Mutating an antibody Fv against RNA polymerase subunit Rpo6

Target, DNA-directed RNA polymerase subunit Rpo6 from Thermoprotei: MAPIYKLRSKKLTRYEYARAVAARALQLALGAPPLIDIEELGLRDPVEIAREEVRRGVVPIIIRRRYASGEEELIPLSEAIIEQN

Starting antibody Fv: VH: QVQLVQSGAEVKKPGSSVKVSCKASGGTFDFYTIGWVRQAPGQGLEWVGSVVLISGIANYARKFQGRVTITADKSSNIAYMELTSLRFEDTAVYYCARRDFFLDLSSNKIYSSGMPVWGQGTTVTVSS VL: QSALTQPPSASGSPGQSVTISCTGTYNDIGDYFGVSWYQQHAGKVPKLMIFEVSKRASGVPDRFSGSKSGNTASLTVSGLQAEDEADYYCSSTYQFFKKIVFGGGTKLTVL

The predicted pose of the binder on its target:
């Protein structure tokens, strides 16, 4: 299904942010090439690489949050603001 | 609805350069990935490269490495593809197309949309 | 020089089913994001039909279906109609976000 979406929110909870980092880390662990220079940064652990990629806003992933009502929110990971709970 | 509108046709001489634009309109777009795909007369689709509009990060097909530069102007939602040292075989229609990647929090899976939205194409003719 | 191999042509009569194959060379086809299929009528821009192996794009009739077995993805067009006559391209990613590959295309003729 091709997405037709409207940006509703830029806010993520710290748990949602952690899940996004974890999802990217899994891609890296499965062989996805890093989007940053890991040799220059001295990074090897997929979670640490993913965290830095997300912090730099270079991961082209849109977070889709769906509610039971069928309502959706779309949050560009690169623009996400982490809410404190 | 999102639309992609490309710059007009170009006629160029061998050895010169061309810069094709692709403007995304009809919504909030600064997080999209724009791919560039070309099609020579009577030939199939060939990926040239891609750029993430919001970050400007680009990837290129090996065949075009060193001759292509793909950029984005986040403030205007325009992607550009510049191809240098043009050859006769670069004659083609150049398409831009939108591609998105989603992390669905309900399933915790990352999905790719394919390329559901295409520009109208820009014909580039390389002729003496 | 595509890493995705498609037959150059396929044909069928109205009402029949036709299957177009797309075979990868070195890796499991459709890596992390699966395979997409595009339809292109002569002189028109490509139209996304199928993404992630089997998901139909918005507005695509359910007589278009996608599947994958091993290193081969398939597009099946059932209840073949005259307007299905077009070129069909499969596509997959390689190295995740970094590279996109298209098959060489299949010209589908409706007899």
């Amino acid at each position: 299904m091709a997405p037709i979406y409207k940006l509703r929110s830029k806010k993520l909870t710290r748990y949602e942010y952690a899940r996004a980092v974890a999802a990217r880390a899994l891609q890296l662990a499965l062989g996805a090439p890093p989007l940053i220079d890991i040799e220059e940064l001295g990074l090897r652990d997929p979670v640490e690489i993913a965290r830095e990629e997300v912090r730099r806003g270079v991961v082209p992933i849109i977070i889709r949050r769906r509610y039971a009502s069928g309502e959706e929110e779309l949050i560009p990971l690169s623009e996400a603001i982490i809410e404190q709970n | 609805q999102v639309q992609l509108v490309q710059s007009g046709a170009e006629v160029k001489k061998p050895g010169s350069s061309v810069k094709v634009s692709c403007k995304a309109s009809g919504g909030t777009f600064d997080f999209y990935t724009i791919g560039w795909v070309r099609q020579a007369p009577g030939q199939g689709l060939e990926w040239v490269g891609s750029v993430v509009l919001i970050s400007g990060i680009a990837n290129y097909a090996r065949k075009f490495q060193g001759r292509v530069t793909i950029t984005a102007d986040k403030s205007s939602n325009i992607a550009y593809m510049e191809l240098t040292s043009l050859r006769f075989e670069d004659t083609a229609v150049y398409y831009c197309a939108r591609r998105d990647f989603f992390l669905d929090l309900s399933s915790n899976k990352i999905y790719s949309s394919g390329m559901p939205v295409w520009g109208q194409g820009t014909t580039v003719t390389v002729s003496s | 020089q595509s890493a995705l191999t498609q037959p150059p042509s396929a044909s069928g009569s109205p009402g029949q089913s036709v299957t177009i194959s797309c075979t990868g060379t070195y890796n499991d086809i459709g890596d992390y994001f699966g395979v997409s299929w595009y339809q292109q009528h002569a002189g028109k821009v490509p139209k996304l039909m199928i993404f992630e192996v089997s998901k139909r794009a918005s507005g695509v009739p359910d007589r278009f279906s996608g599947s994958k077995s091993g290193n081969t993805a398939s597009l099946t067009v059932s209840g073949l109609q005259a307007e299905d006559e077009a070129d069909y391209y499969c596509s997959s990613t390689y190295q995740f976000f970094k590279k996109i590959v298209f098959g060489g295309g299949t010209k589908l003729t409706v007899l």

Numbering is sequential along each chain. Antibody residues are marked VH or VL, and unmarked residues belong to the target. All structures and binding outcomes here are computed predictions, not measurements.

The site centres on a target strand, Ile62 to Arg66, and a helix bearing Arg19, Ala20, Ala23 and Gln27. CDR-H3 pairs with the strand's backbone and reaches across to the helix. CDR-H1 and CDR-H2 lie near Val58, Pro60 and Pro76, while CDR-L3 meets the loop around Pro33. Each candidate is made from the incumbent, the best design so far, and compared with it.

Q: Is the VH Ile57Val candidate predicted to gain or lose affinity compared with the starting design?

A: It gains predicted affinity and becomes the incumbent. In CDR-H2, the isoleucine rests against Val58, whereas the shorter valine meets Leu35. VH Val52 also reaches Leu35 and VH Ile54 picks up Val59, so the smaller side chain may let the loop settle better onto this hydrophobic patch.

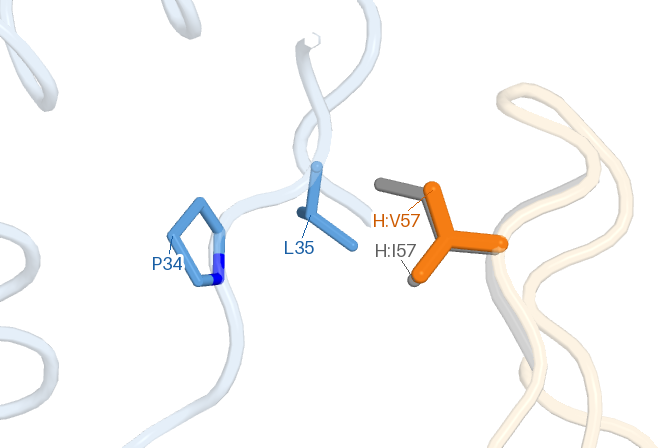
VH Ile57Val near Pro34 and Leu35, with the old binder laid onto the new pose, the old side chain gray, the new one orange and target residues blue. In every panel, a dashed line is a polar contact in that particular model; only those that persist from model to model count as bonds in the text.

Q: Would the VH Ser106Asn candidate be expected to bind less well than the incumbent?

A: No, comparable binding is expected, and the incumbent stays. This CDR-H3 serine only grazes Arg19 and Arg66, and asparagine grazes just Arg66. Neither polar side chain seems to contribute much.

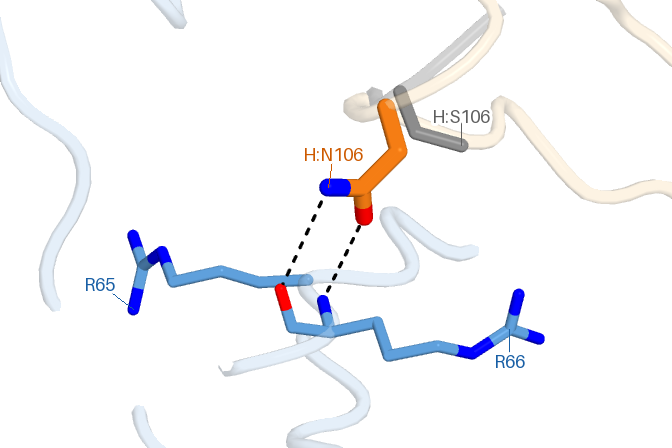
VH Ser106Asn beside Arg65 and Arg66.

Q: Does VH Asp30Tyr + VH Ile54Val + VL Phe96His weaken or strengthen predicted binding?

A: It weakens predicted binding greatly and is dropped. VH Tyr30 replaces a like-charge pairing with Glu79 by a hydrogen bond, which looks helpful. However, VH Val54 keeps Val58 but loses Val59, and VL His96 touches Gln27 and Leu30 where phenylalanine covers Gln27, Ala32 and Pro60. Reduced hydrophobic coverage is a plausible cause, though no single mutation can be blamed.

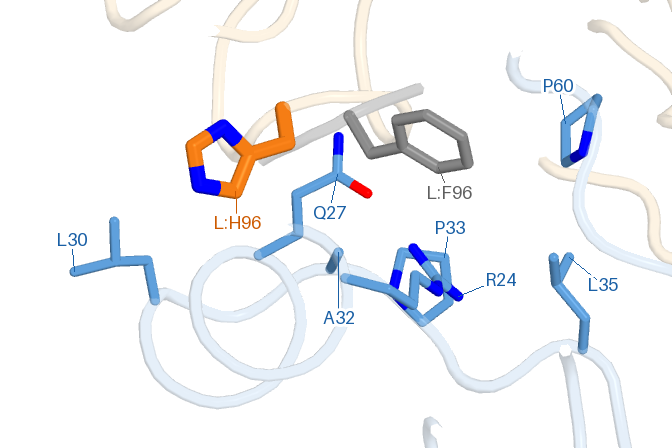
VL Phe96His among Gln27, Leu30, Ala32 and Pro60.

Q: What happens to modelled affinity when VH Leu103Glu is introduced?

A: Modelled affinity falls sharply, and leucine stays. This CDR-H3 residue nestles against Ala20, Ala23 and Ile63 while its backbone hydrogen-bonds to Ile62 and Arg64. The glutamate candidate cannot be placed reliably, so its contacts are unknown. Burying a charge in such a nonpolar pocket is probably too costly.

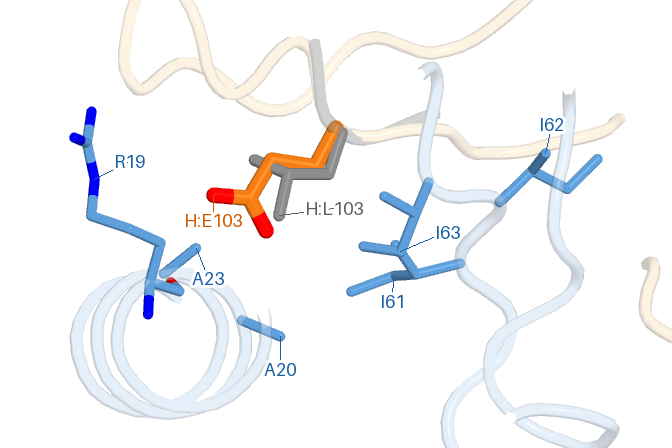
VH Leu103Glu with Ala20, Ala23 and Ile63.

Q: Is the VH Phe31His candidate expected to gain or lose affinity?

A: Neither; predicted affinity is conserved, and the incumbent stands. In CDR-H1, phenylalanine lies against Pro76, Ser78 and Glu79, and histidine against Ile62 and Pro76. This partly polar surface appears to accept either ring.

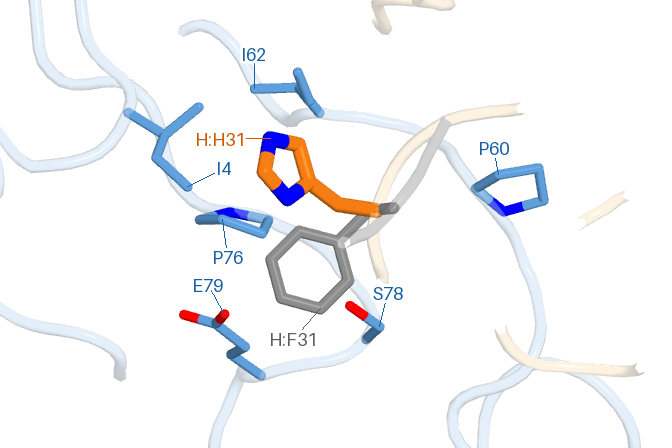
VH Phe31His near Ile62, Pro76, Ser78 and Glu79.

Q: Would the VH Phe31His + VH Ser55Ala + VH Ile110Leu candidate be expected to bind less well than the incumbent?

A: No; better binding is expected, and all three mutations carry forward. VH His31 now hydrogen-bonds to Ser78 and Glu79, while VH Ala55 keeps serine's contacts with Leu35 and Val58. In CDR-H3, VH Leu110 holds Ala23 and Gln27 but leaves Ile61, and neighbouring VH Tyr111 comes to lean on Arg64. Since the histidine alone is neutral, the gain presumably needs another of these mutations or their combination.

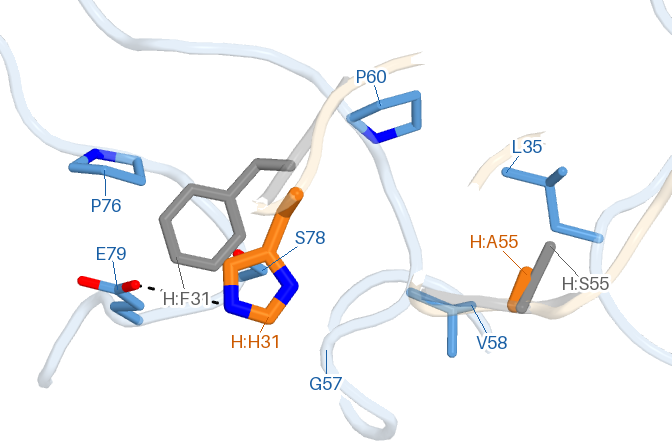
VH Phe31His + VH Ser55Ala with Leu35, Val58, Ser78 and Glu79.

Q: Does VH Tyr32Ile + VH Ile54Thr + VH Tyr111Lys weaken or strengthen computed binding?

A: It weakens computed binding and is set aside. VH Tyr32 has no steady contact, and isoleucine there only brushes Pro60. VH Thr54 stays on Val58 and hydrogen-bonds to its backbone, but loses Val59. VH Lys111 hardly reaches Arg64, which the tyrosine both leans on and hydrogen-bonds to. A positive charge near arginine, or less hydrophobic surface in CDR-H2, could be responsible.

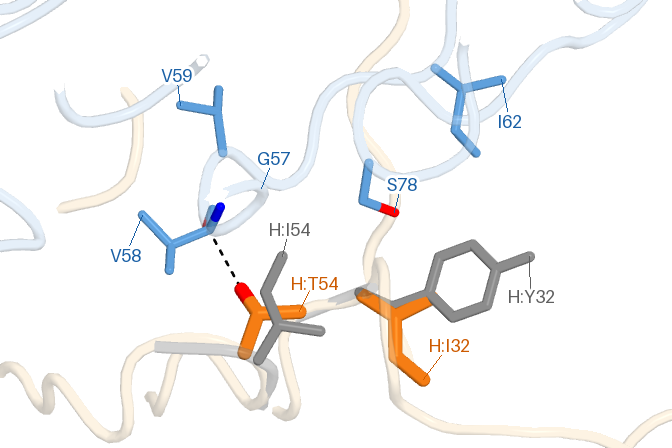
VH Ile54Thr + VH Tyr32Ile near Val58, Val59 and Ile62.

Q: What happens to predicted affinity with VL Phe33Ile?

A: Predicted affinity holds steady, and the mutation is not kept. Neither side chain at this CDR-L1 position makes lasting contact with the target, which probably explains the tolerance.

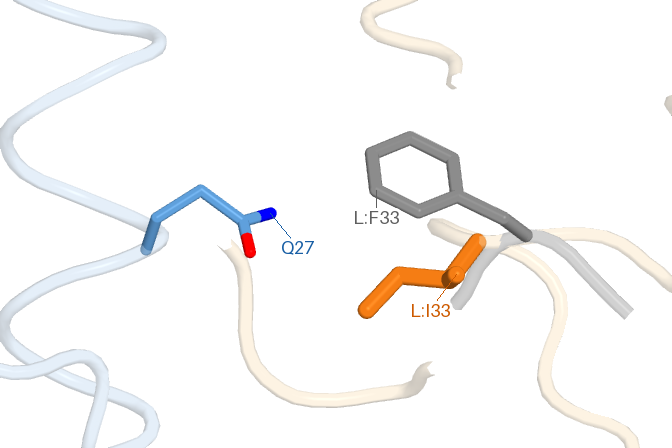
VL Phe33Ile with Gln27.

Q: Does the VH His31Phe + VH Ala55Ser + VH Arg99Val candidate gain or lose modelled affinity?

A: Neither; modelled affinity is conserved, and the incumbent remains. VH Phe31 touches Ser78 without histidine's hydrogen bonds, VH Ser55 keeps Val58 but not Leu35, and VH position 99 has no steady contact either way. Two of the three mutations adopted together are undone here at no evident cost. That points to VH Leu110 as the useful one, though it is not tested alone.

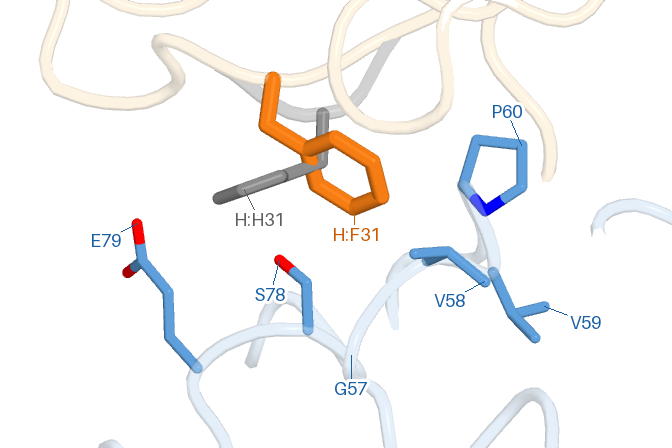
VH His31Phe near Pro60, Ser78 and Glu79.

Q: Would the VH Tyr111Trp candidate be predicted to bind less well than the incumbent?

A: No, similar binding is predicted, and tyrosine stays. Tryptophan loses the hydrogen bond to Arg64 but still lies against it, while VH Asp104 shifts its salt bridge from Arg66 to Arg64. An aromatic face may be enough beside this arginine.

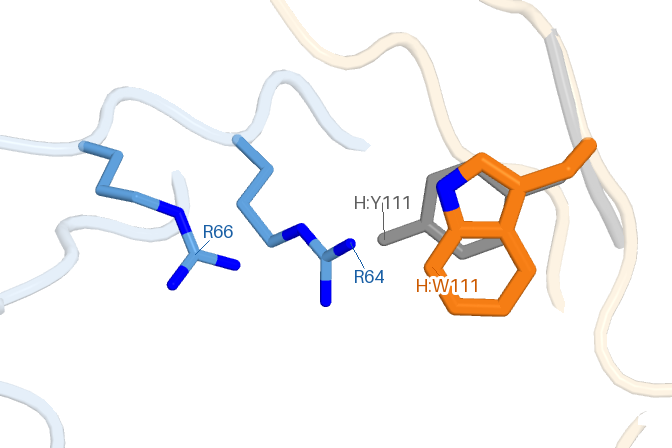
VH Tyr111Trp beside Arg64 and Arg66.

Q: Does VH Ala55Ser weaken or strengthen predicted binding?

A: Neither; predicted binding is steady, and alanine is retained. Both small side chains fit against Leu35 and Val58. VH His31 loses its hydrogen bonds to Ser78 and Glu79 in this candidate, which again suggests that they add little.

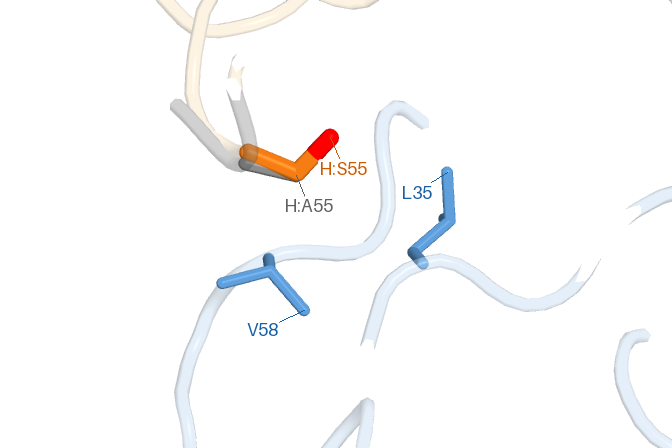
VH Ala55Ser beside Leu35 and Val58.

Q: What happens to computed affinity when VH Phe102Tyr is introduced?

A: Computed affinity stays level, leaving the incumbent in place. Either ring at this CDR-H3 position covers Ile62 and Leu74, and the added hydroxyl seems to find room without finding a partner.

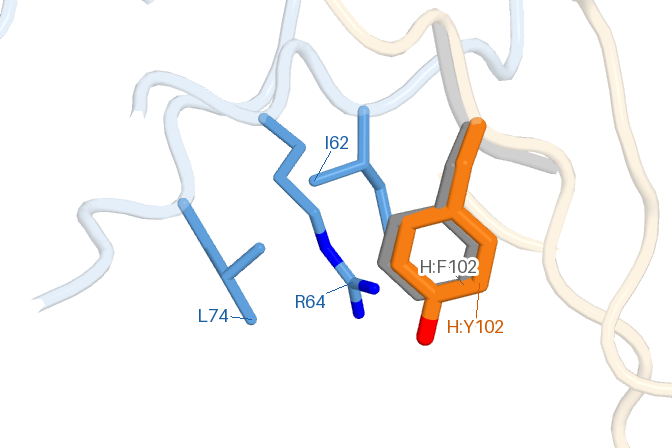
VH Phe102Tyr with Ile62, Arg64 and Leu74.

Q: Is the VL Asp31Arg candidate predicted to gain or lose affinity?

A: It gains predicted affinity and becomes the incumbent. Neither residue at this CDR-L1 position touches the target steadily, so direct contacts do not explain the result. In CDR-L3, VL Gln95 gains a hydrogen bond to the Leu30 backbone, and VL Phe96 trades Gln27 for Arg24 and Pro60. The charge reversal may act indirectly, by changing how that loop sits.

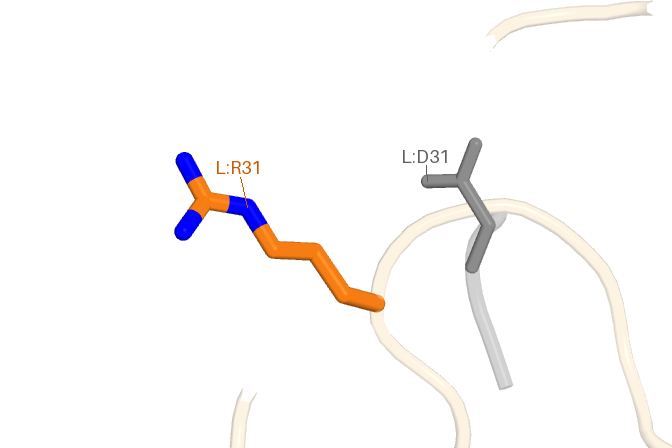
VL Asp31Arg, with the old binder laid onto the new pose and no target residue close enough to draw.

Q: Would the VH Leu105Glu + VH Asn108Asp + VH Leu110Thr candidate be expected to bind less well than the incumbent?

A: Yes, weaker binding is predicted, and these CDR-H3 mutations are dropped. VH Glu105 keeps the backbone hydrogen bonds and adds a bond to the Arg66 backbone, but loses leucine's contact with Glu16 and Ile63. VH Asp108 turns a hydrogen bond with Arg19 into a salt bridge. VH Thr110 still touches Ile61 but exchanges close packing with Gln27 for a hydrogen bond. Taken together, the new polar bonds apparently fail to repay the lost nonpolar contact.

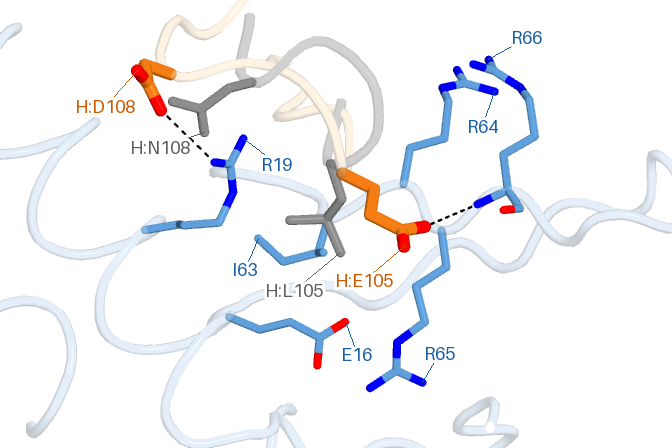
VH Leu105Glu + VH Asn108Asp among Glu16, Arg19, Ile63 and Arg66.

Q: Does VH Thr28Trp + VH Val52Leu + VH Asn108Tyr weaken or strengthen modelled binding?

A: It weakens modelled binding, so the incumbent holds. VH Trp28 reaches Arg8, Leu74 and Pro76 from a previously unengaged CDR-H1 position, and VH Leu52 keeps valine's partners, Leu35 and Pro60. VH Tyr108 rests on Tyr15 and Arg19 but gives up asparagine's hydrogen bond to Arg19. The VH Leu105 backbone also loses its bond to Arg19, and VH Ala55 leaves Leu35. Added bulk may disturb the fit, though the mutations' separate shares are unknown.

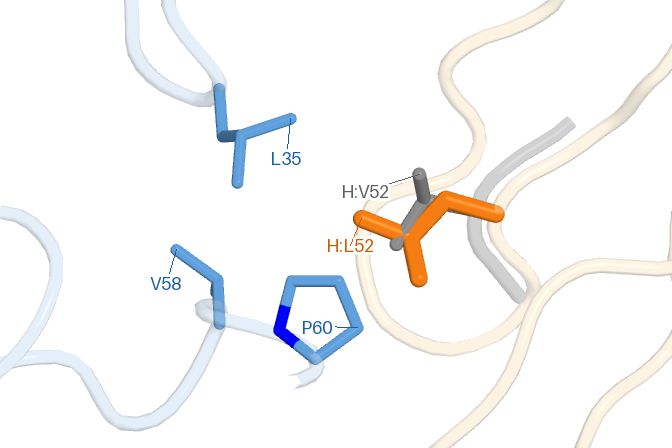
VH Val52Leu with Leu35, Val58 and Pro60.

Q: What happens to predicted affinity with VH Phe29Tyr?

A: Predicted affinity is about the same, and phenylalanine stays. Neither ring at this CDR-H1 position engages the target steadily, so the hydroxyl probably has little to affect.

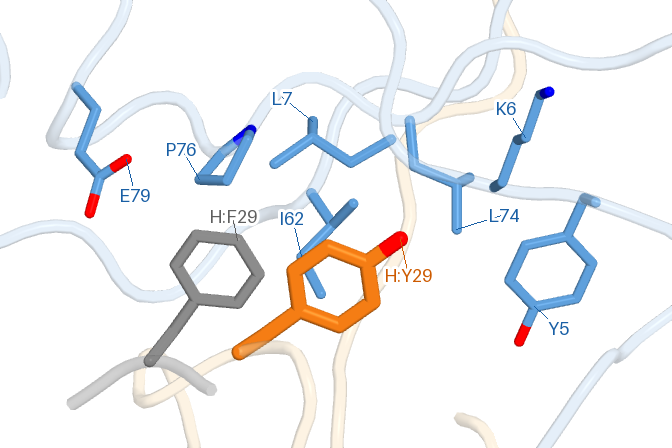
VH Phe29Tyr with Ile62, Leu74, Pro76 and Glu79.

The best design overall carries VH Phe31His + VH Ser55Ala + VH Ile57Val + VH Ile110Leu + VL Asp31Arg. It is predicted to bind far better than the starting design, and its interface is modelled with confidence.

Final design: VH: QVQLVQSGAEVKKPGSSVKVSCKASGGTFDHYTIGWVRQAPGQGLEWVGSVVLIAGVANYARKFQGRVTITADKSSNIAYMELTSLRFEDTAVYYCARRDFFLDLSSNKLYSSGMPVWGQGTTVTVSS VL: QSALTQPPSASGSPGQSVTISCTGTYNDIGRYFGVSWYQQHAGKVPKLMIFEVSKRASGVPDRFSGSKSGNTASLTVSGLQAEDEADYYCSSTYQFFKKIVFGGGTKLTVL

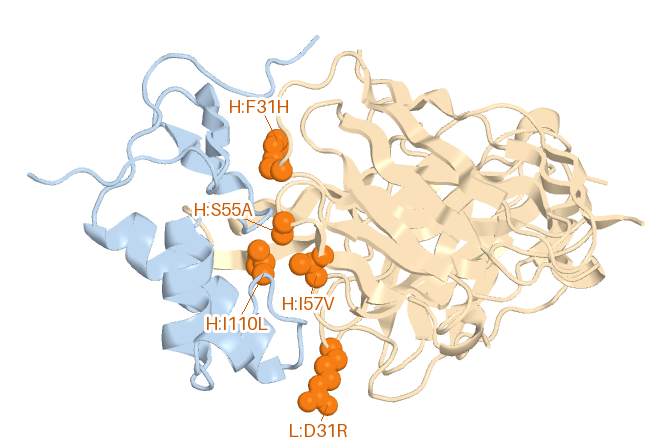
The whole final complex, with the target pale blue, the binder pale orange and side chains that differ from the start as orange spheres.

The predictions favor a binder whose CDR-H3 pairs with the backbone of Ile62 and Arg64 and supports that pairing with hydrophobic side chains. These are VH Leu103 against Ala20, Ala23 and Ile63, VH Leu105 by Ile63, VH Leu110 by Gln27 and Ile61, and phenylalanine or tyrosine at VH 102. Around this core, VH Asn108 hydrogen-bonds to Arg19, while VH Asp104 and an aromatic residue at VH 111 meet Arg64.

On the flanks, they favor compact hydrophobic CDR-H2 residues over Leu35 and Val58, notably VH Val57, with alanine or serine at VH 55 and either histidine or phenylalanine at VH 31. They also favor keeping VL Phe96 and VL Phe97 by Pro60 and Pro33, and prefer arginine to aspartate at VL 31 despite its lack of steady contact.

The clearest thing to avoid is glutamate at VH 103. With less certainty, because the mutations come in groups, the predictions also disfavor more polar residues at VH 105, VH 110 and VL 96, a smaller residue at VH 54, lysine at VH 111, and extra bulk at VH 28, 52 and 108.